# Designing an antibody Fv against a YARHG domain-containing protein from Hyphomicrobiales

Target (residues unprefixed): MADQPCDQLWQQRNSIFKAGGYCFRTPRAIAAFGNAGCKYDNILDVPLSARDRQVVNDIQRIERIKACPR

Starting Fv (heavy chain H: and light chain L:, each numbered sequentially): VH: EVQLVESGGGVVQPGGSLRLSCAASGFTLDDYEMSWIRQAPGKGLEWVSGILDSLGNTYYRDSVKGRFTISRDNSRKTLYLQMNSLRAEDTAVYYCARREYGEYYPEIKEYWGQGTTVTVSS VL: DIVMTQTPLSLPVTPGEPASISCRSNQDPYPDLSKNVLEWYLQKPGQSPRLLIYKASDRASGVPDRFSGSGAGTDFTLRISRVEAEDVGVYYCMQLLLDGETFGQGTKVDIK

This is the structural model for those sequences.
């Protein structure tokens, strides 16, 4: 995971939110994933499993220690 | 302008509780990782706790797990540290900080408050 | 346990002369990211800490170019090429971790 490029980490993290039905707000995420069929405008409302929350958390920490673009 | 102001420090007996507040202005609180860092009198810096951006997952140094709770209230633009079961070794100045890691900001700069003092004495 | 050890702990300096501070970690938890996770901070007397260096060698905004960082793995160095009176204070190295942060014990830089 830590050896992955920043773009790959970003895509992996946001693919979890896509699967959860998040309605993306940034042009980058909308272009990459689209909003067709999305259900949640607030990221905190997206229903993630405990495992998916941990994966997102791990990726965010790795993005932090890699100093990835936001 | 980004600004962080801590409050809620004071003198408390061992076993007591305090809640620290960090009033944030000039930014959206849940867009950034926020941390509490402390400094005992005459000693160095010690990271205490953090809360990640977005989902708000929390992290703690081992010595405070189960006793301290970091939280935030985005509507009040305030970060909190609830400190329970306080011990003498928790005596310190407590700083809140906005963590800023990355190169795509025009300016790489962390923001720290001025600190609030917690004294735990028997 | 990750322990960051700074040497020296006290560094008396003469203005105009160079100064160096060493930071050593007992572990390299992220070998390909050893530089990414290494930061340097300055706490001037009576002030809050200030980020000086991130990614081991990159200067934060507003930090003068007389400050430079180097190193990799478990051994890192902060160098001040020409110490100025306003550089007095306590310098800390810090390692970012997935589940926290670990500061060195600090190096007090003071005028002789």

All structures and binding effects are computer predictions, not measurements.

## Round 1: H:S54H, H:L55K, L:V37Y

H:Ser54 grazes Ile43, Leu44 and Gln60, H:Leu55 packs against Phe17 and Val56, and L:Val37 meets Ile65. Replacing all three is predicted to impair binding severely. The variant has no reliable pose; a charge against the hydrophobic Phe17 patch is one plausible cause.

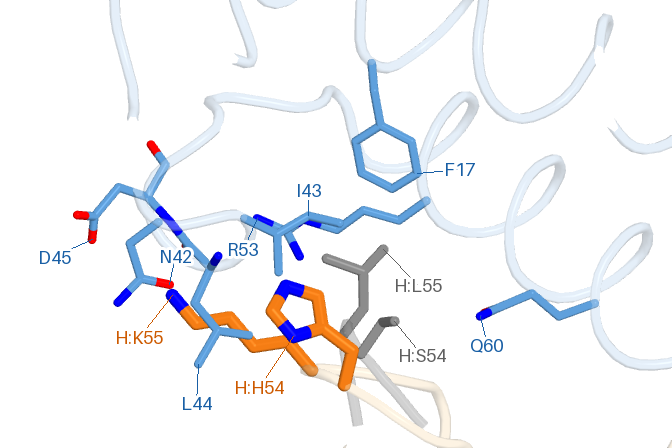
H:L55K and H:S54H near Phe17, Ile43 and Leu44, overlaid on the parent's pose, with old side chains gray, new ones orange and the target blue. In every panel, a dashed line is a polar contact in that particular model; the text counts only contacts that most of the models share.

## Round 2: H:D31S, H:R99S, L:L96P

H:Asp31 brushes Arg70, H:Arg99 sits near the like-charged Arg64, and L:Leu96 lightly touches Arg64 and Ile65. The variant is inferior by the score, and its placement is uncertain. Proline may distort CDR-L3, outweighing any relief of repulsion.

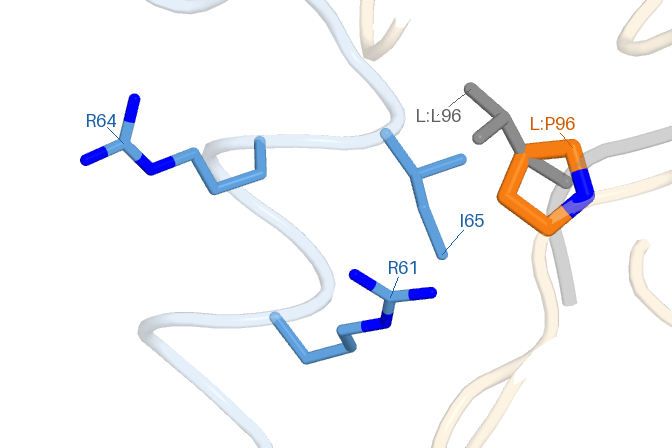
L:L96P with Arg61, Arg64 and Ile65.

## Round 3: H:L52Y, L:K55V

H:Leu52 skims Asn57, Gln60 and Arg61, while L:Lys55 rests on Ala67. By the model, this pair is less likely to bind. No dependable pose emerges to explain why.

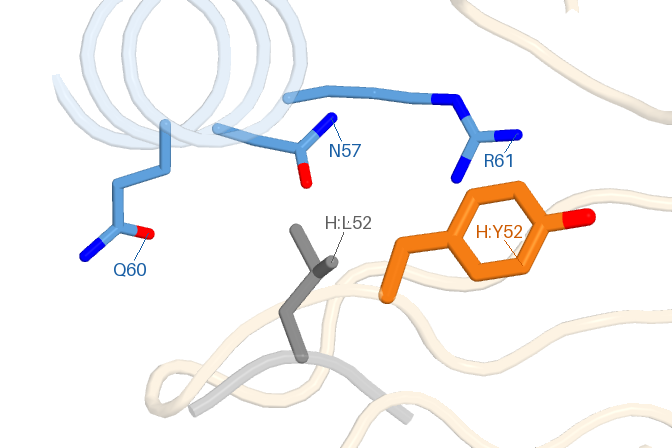
H:L52Y with Asn57, Gln60 and Arg61.

## Round 4: H:Y104L, H:Y105D, L:L98E

Both tyrosines contact Arg70, and H:Tyr104 also touches Pro69. L:Leu98 packs against Arg61, Ile62 and Ile65, its backbone hydrogen-bonding to Arg61. The replacements are predicted to impair binding. The pose is unresolved, but glutamate probably suits the two isoleucines poorly.

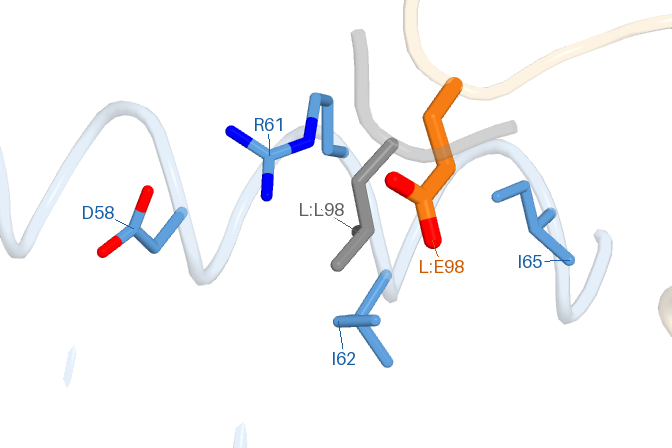
L:L98E with Arg61, Ile62 and Ile65.

## Round 5: H:R99L, L:L33R

H:Arg99 neighbors Arg64, and L:Leu33 lies against Ile65 and Lys66. This variant is inferior by the score. It cannot be placed confidently, though arginine beside Lys66 could trade one repulsion for another.

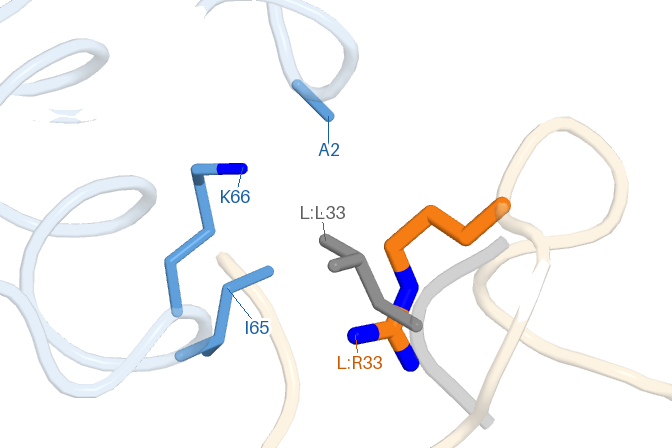
L:L33R near Ile65 and Lys66, overlaid on the parent's pose.

## Round 6: H:S54P, H:N57D

H:Ser54 only grazes the target, and H:Asn57 packs against the target's Asn57. Together the replacements are predicted to improve binding, and this variant becomes the parent.

H:Pro54 now packs on Ile43, while H:Asp57 keeps its neighbor and adds a salt bridge to Arg61. H:Leu55 extends to Leu48 and Arg53, although H:Tyr59 loses its hydrogen bond to Asn57. A stiffer loop, the new charge pair or both may help.

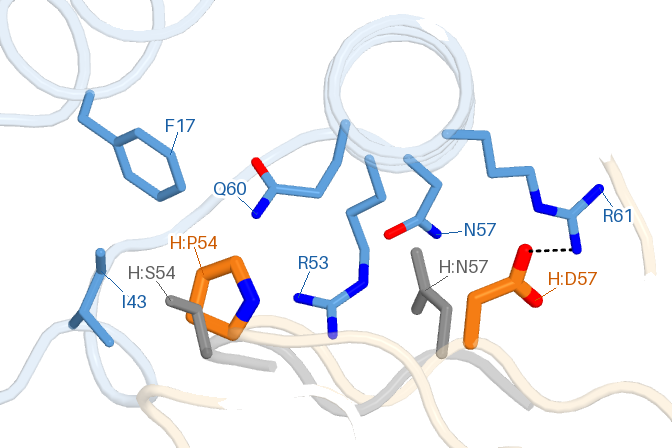
H:N57D and H:S54P with Ile43, Asn57 and Arg61.

## Round 7: H:D31M, H:E33D, L:L98W

In this parent, H:Asp31 pairs with Arg25 and hydrogen-bonds through its backbone to Arg70. H:Glu33 pairs with Arg64, and L:Leu98 covers Arg61, Ile62 and Ile65. The variant is more likely to bind, by the model, and all three replacements carry forward.

H:Met31 packs against Arg70, and H:Asp33 forms a salt bridge with it. H:Tyr101 and the H:Gly102 backbone engage it too, while H:Asp53 and H:Tyr104 let go. L:Trp98 keeps leucine's contacts, reaches Asp58 and makes a backbone hydrogen bond to Arg61. Broader coverage of the helix and a rearranged grip on Arg70 are both plausible contributors.

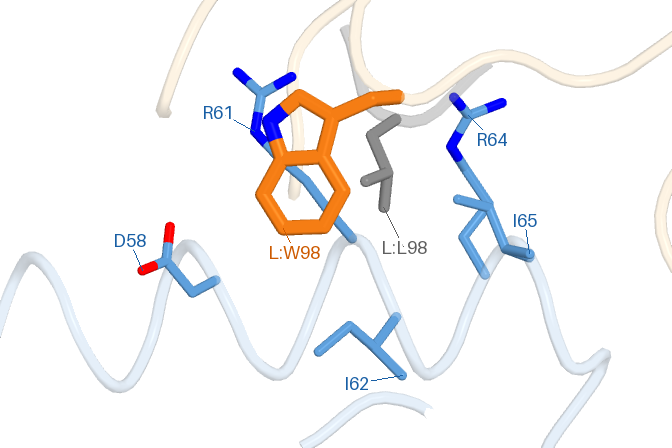
L:L98W with Asp58, Arg61, Ile62 and Ile65.

## Round 8: H:Y59F, H:Y105E, L:L33Y

H:Tyr59 leans on Arg64, H:Tyr105 brushes Pro69, and L:Leu33 touches Lys66. The result is far inferior by the score.

L:Tyr33 adds Ile65 packing and a hydrogen bond to the Ala2 backbone, but H:Phe59 makes only slight contact and H:Glu105 none that lasts. H:Glu103 also loses its hydrogen bonds to Arg28, and these losses probably outweigh the gains.

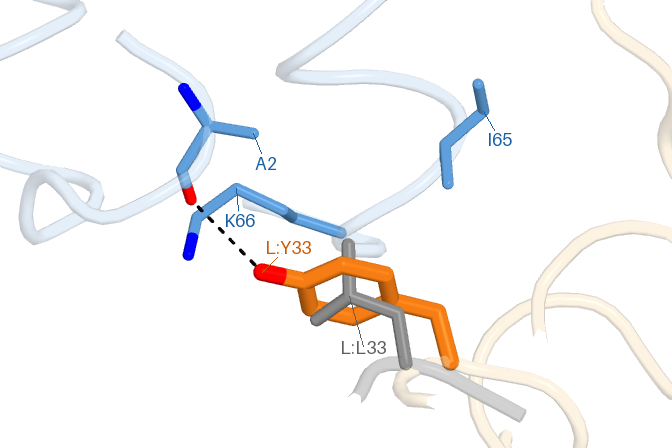
L:L33Y with Ala2, Ile65 and Lys66.

## Round 9: H:G102W, H:E103Y, H:Y105R

H:Gly102 shares a backbone hydrogen bond with Arg70, H:Glu103 packs and hydrogen-bonds with Arg28, and H:Tyr105 skims Pro69. The model makes this variant much less likely to bind.

H:Trp102 merely packs on Arg70, H:Tyr103 moves to Ala67, and H:Arg105 finds no stable partner. H:Tyr104 leaves Arg28 as well. The bulky rings seem to dislodge CDR-H3 from its hydrogen-bonded position.

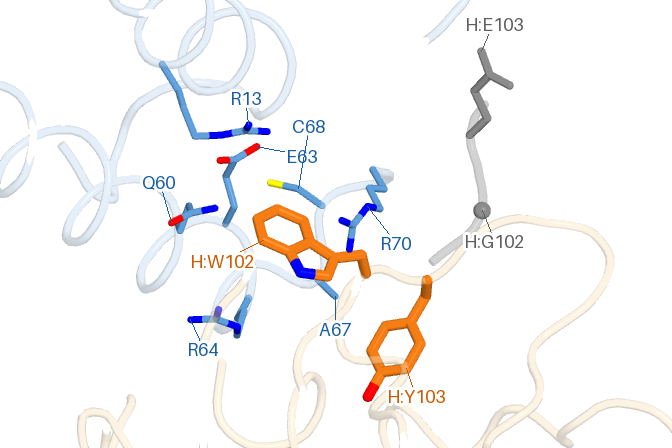
H:E103Y and H:G102W with Ala67 and Arg70, the parent overlaid on the new pose.

## Round 10: H:L52D, H:L55Y, H:G102D

H:Leu52 rests on Arg61, H:Leu55 contacts Phe17, Leu48, Arg53 and Val56, and H:Gly102 bonds to the Arg70 backbone. These replacements are predicted to impair binding sharply.

H:Tyr55 retains leucine's partners and adds hydrogen bonds to the Ile43 and Val46 backbones, and H:Asp102 keeps the Arg70 bond. H:Asp52, however, hardly reaches Arg61 or Arg64. Lost packing there may matter, but the contacts do not explain so large a drop.

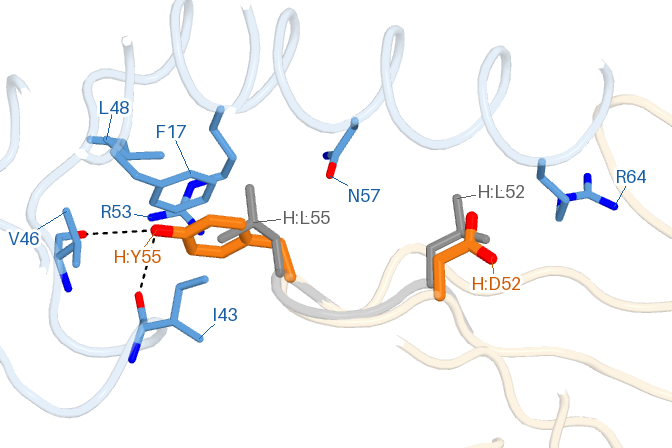
H:L55Y and H:L52D with Phe17, Ile43, Val46 and Arg64.

## Round 11: H:L52K, L:Y54F

H:Leu52 packs against Arg61, whereas the framework residue L:Tyr54 has no lasting target contact. By the score, the pair is far inferior.

The pose shifts, neither new residue holds the target, and H:Asp57 trades Arg61 for Arg53. Lysine is probably unwelcome so near Arg61 and Arg64.

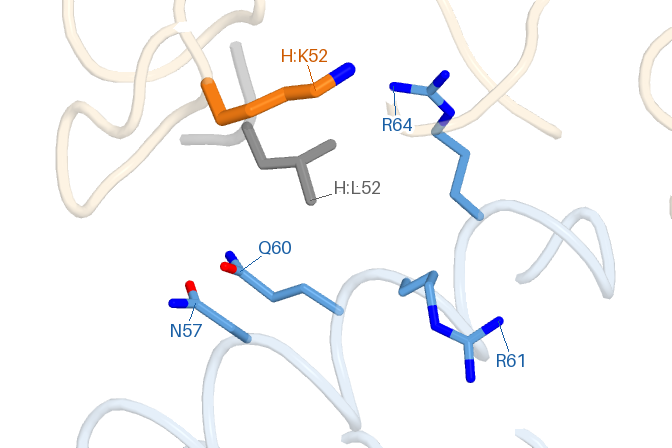
H:L52K with Arg61 and Arg64.

## Round 12: H:L55Y, L:D32K

H:Leu55 occupies the Phe17 patch, and L:Asp32 lies near the like-charged Asp3. Binding is much less likely, by the model. Although lysine could complement Asp3, no credible pose results. H:Tyr55 has now appeared in two poor variants, making it suspect without isolating its effect.

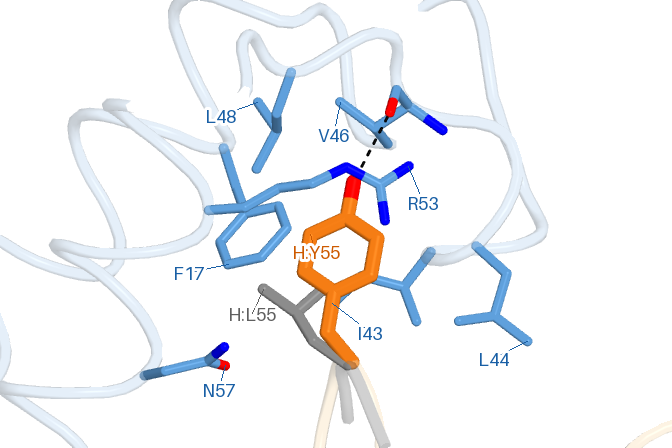
H:L55Y with Phe17, Leu48 and Arg53.

## Round 13: L:N36Q, L:Y54S

L:Asn36 packs on Lys66 and hydrogen-bonds to its backbone, while L:Tyr54 makes no steady contact. The pair is predicted to impair binding greatly.

L:Gln36 only brushes Ile65, suggesting that the longer amide cannot reproduce the bond. H:Glu103 also releases Arg28. L:Ser54 stays off the target but might support the neighboring loops less well.

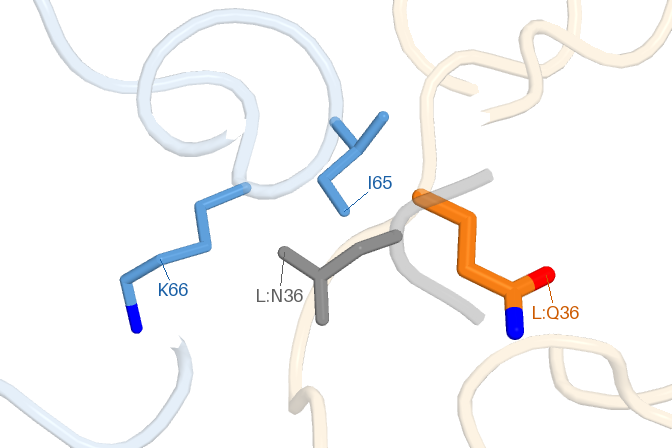
L:N36Q with Ile65 and Lys66.

## Round 14: H:L52F, H:G56A, H:D57N

H:Leu52 touches Arg61, H:Gly56 has no stable partner, and H:Asp57 contacts Asn57 and pairs with Arg61. The variant is superior by the score and becomes the parent.

H:Phe52 packs against Arg64, H:Ala56 reaches Leu44, and the restored H:Asn57 hydrogen-bonds to the target's Asn57. L:Leu96 and L:Leu33 gain packing on Arg64 and Ile65, respectively. Aromatic rings suit arginine's flat guanidinium group, which may help offset the lost salt bridge and the lost contacts with Ile43 and Leu48.

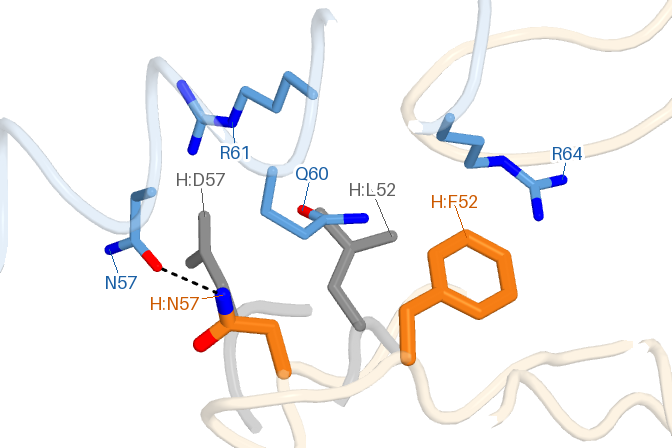
H:L52F and H:D57N with Asn57, Arg61 and Arg64.

## Round 15: H:E100Y, L:N36Y

H:Glu100 makes no lasting contact, while L:Asn36 holds the Lys66 backbone. The model finds this variant less likely to bind.

H:Tyr100 remains unengaged, and L:Tyr36 packs on Lys66 without the hydrogen bond. H:Met31 and H:Tyr101 also leave Arg70. As with glutamine, losing asparagine's short polar reach may be costly.

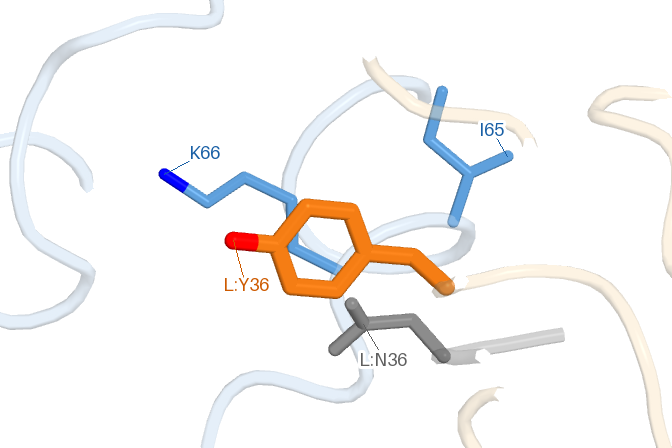
L:N36Y with Ile65 and Lys66.

## Round 16: H:L55V, H:Y105T, L:L96R

H:Leu55 spans Phe17 and Val56, H:Tyr105 grazes Pro69, and L:Leu96 packs on Arg64. This combination is far inferior by the score.

H:Val55 keeps Val56 but loses Phe17, and H:Thr105 has no steady contact. L:Arg96 hydrogen-bonds to the Arg64 backbone, yet brings positive charge to a basic site. Either that charge or the shortened hydrophobic side chain could be responsible.

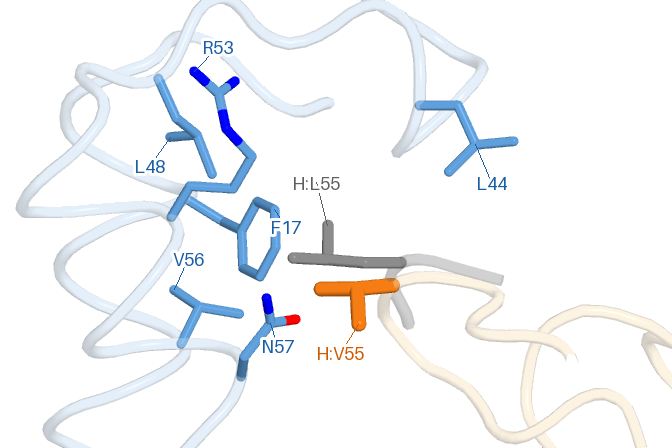
H:L55V with Phe17 and Val56.

## Round 17: H:L55G, H:Y101R

H:Leu55 covers Phe17 and Val56, and H:Tyr101 lies against Arg70. Replacing both is predicted to impair binding heavily. No trustworthy pose remains, plausibly because glycine leaves the patch bare and arginine repels Arg70.

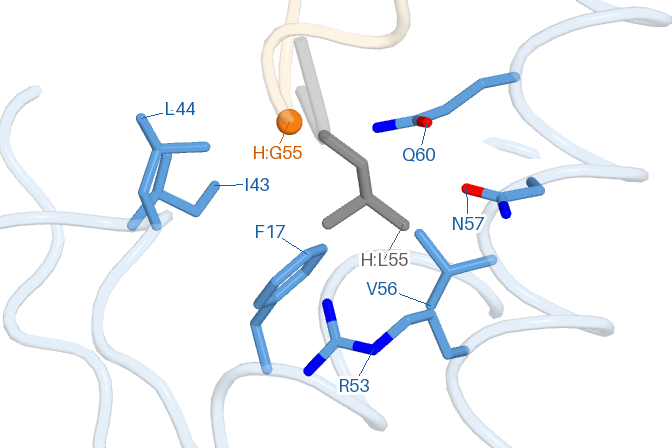
H:L55G with Phe17 and Val56.

## Round 18: H:D53H, H:E103D, L:V37F

H:Asp53 lightly touches Gln60 and Arg70, H:Glu103 grips Arg28, and L:Val37 meets Ile65. The variant is less likely to bind, by the model.

The H:His53 backbone bonds to Arg70, and L:Phe37 adds Lys66 packing. H:Asp103 still bonds to the Arg28 backbone, but its own backbone no longer bonds to that residue. H:Met31 leaves Arg70 and H:Asn57 loses its hydrogen bond, so several small losses may add up.

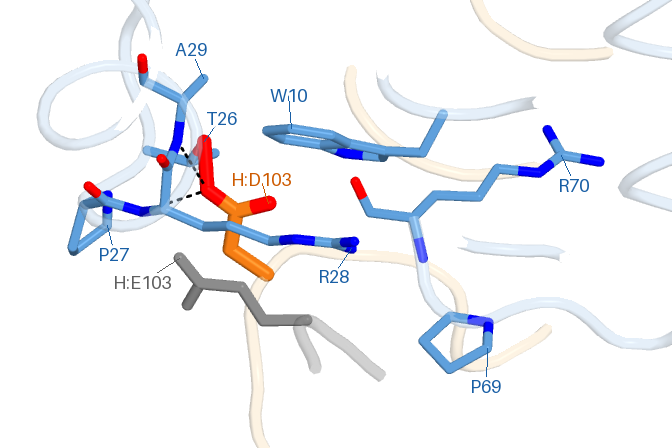
H:E103D with Arg28.

## What the target wants

The best design comes from round 14 and is far superior to the start by the score, with a confidently predicted interface. It carries H:D31M, H:E33D, H:L52F, H:S54P, H:G56A and L:L98W.

Final sequence: VH: EVQLVESGGGVVQPGGSLRLSCAASGFTLDMYDMSWIRQAPGKGLEWVSGIFDPLANTYYRDSVKGRFTISRDNSRKTLYLQMNSLRAEDTAVYYCARREYGEYYPEIKEYWGQGTTVTVSS VL: DIVMTQTPLSLPVTPGEPASISCRSNQDPYPDLSKNVLEWYLQKPGQSPRLLIYKASDRASGVPDRFSGSGAGTDFTLRISRVEAEDVGVYYCMQLLWDGETFGQGTKVDIK

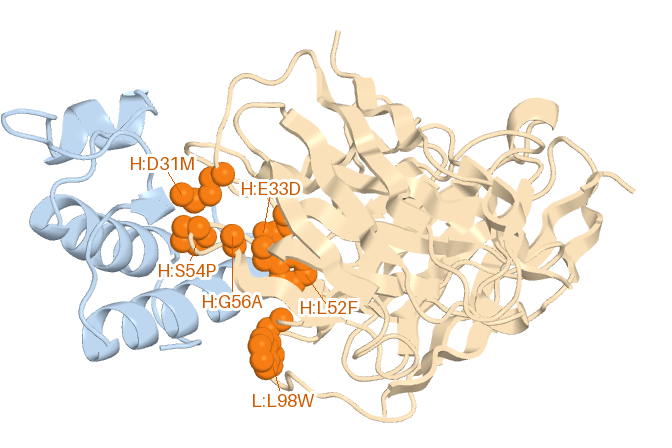
The final complex, target pale blue and binder pale orange, with side chains that differ from the start as orange spheres.

The predictions favor meeting this target's arginines with both acids and nonpolar packing. Arg64 pairs with H:Asp33 and L:Glu101 and packs against H:Phe52 and L:Leu96. Arg61 takes L:Trp98, Arg70 takes H:Met31 and H:Tyr101, and Arg25 pairs with H:Asp30.

Hydrophobic spots favor close-fitting nonpolar side chains: H:Pro54 and H:Leu55 at Phe17, H:Ala56 at Leu44, and L:Tyr30, L:Leu33 and L:Val37 at Ile65. Hydrogen bonds favor keeping L:Asn36 at Lys66, H:Gly102 at Arg70 and H:Glu103 at Arg28.

The predictions argue against adding positive charge near the basic residues, charging H:52, or replacing H:Leu55 with lysine, tyrosine, valine or glycine. Every round combines replacements, so these preferences remain inferences.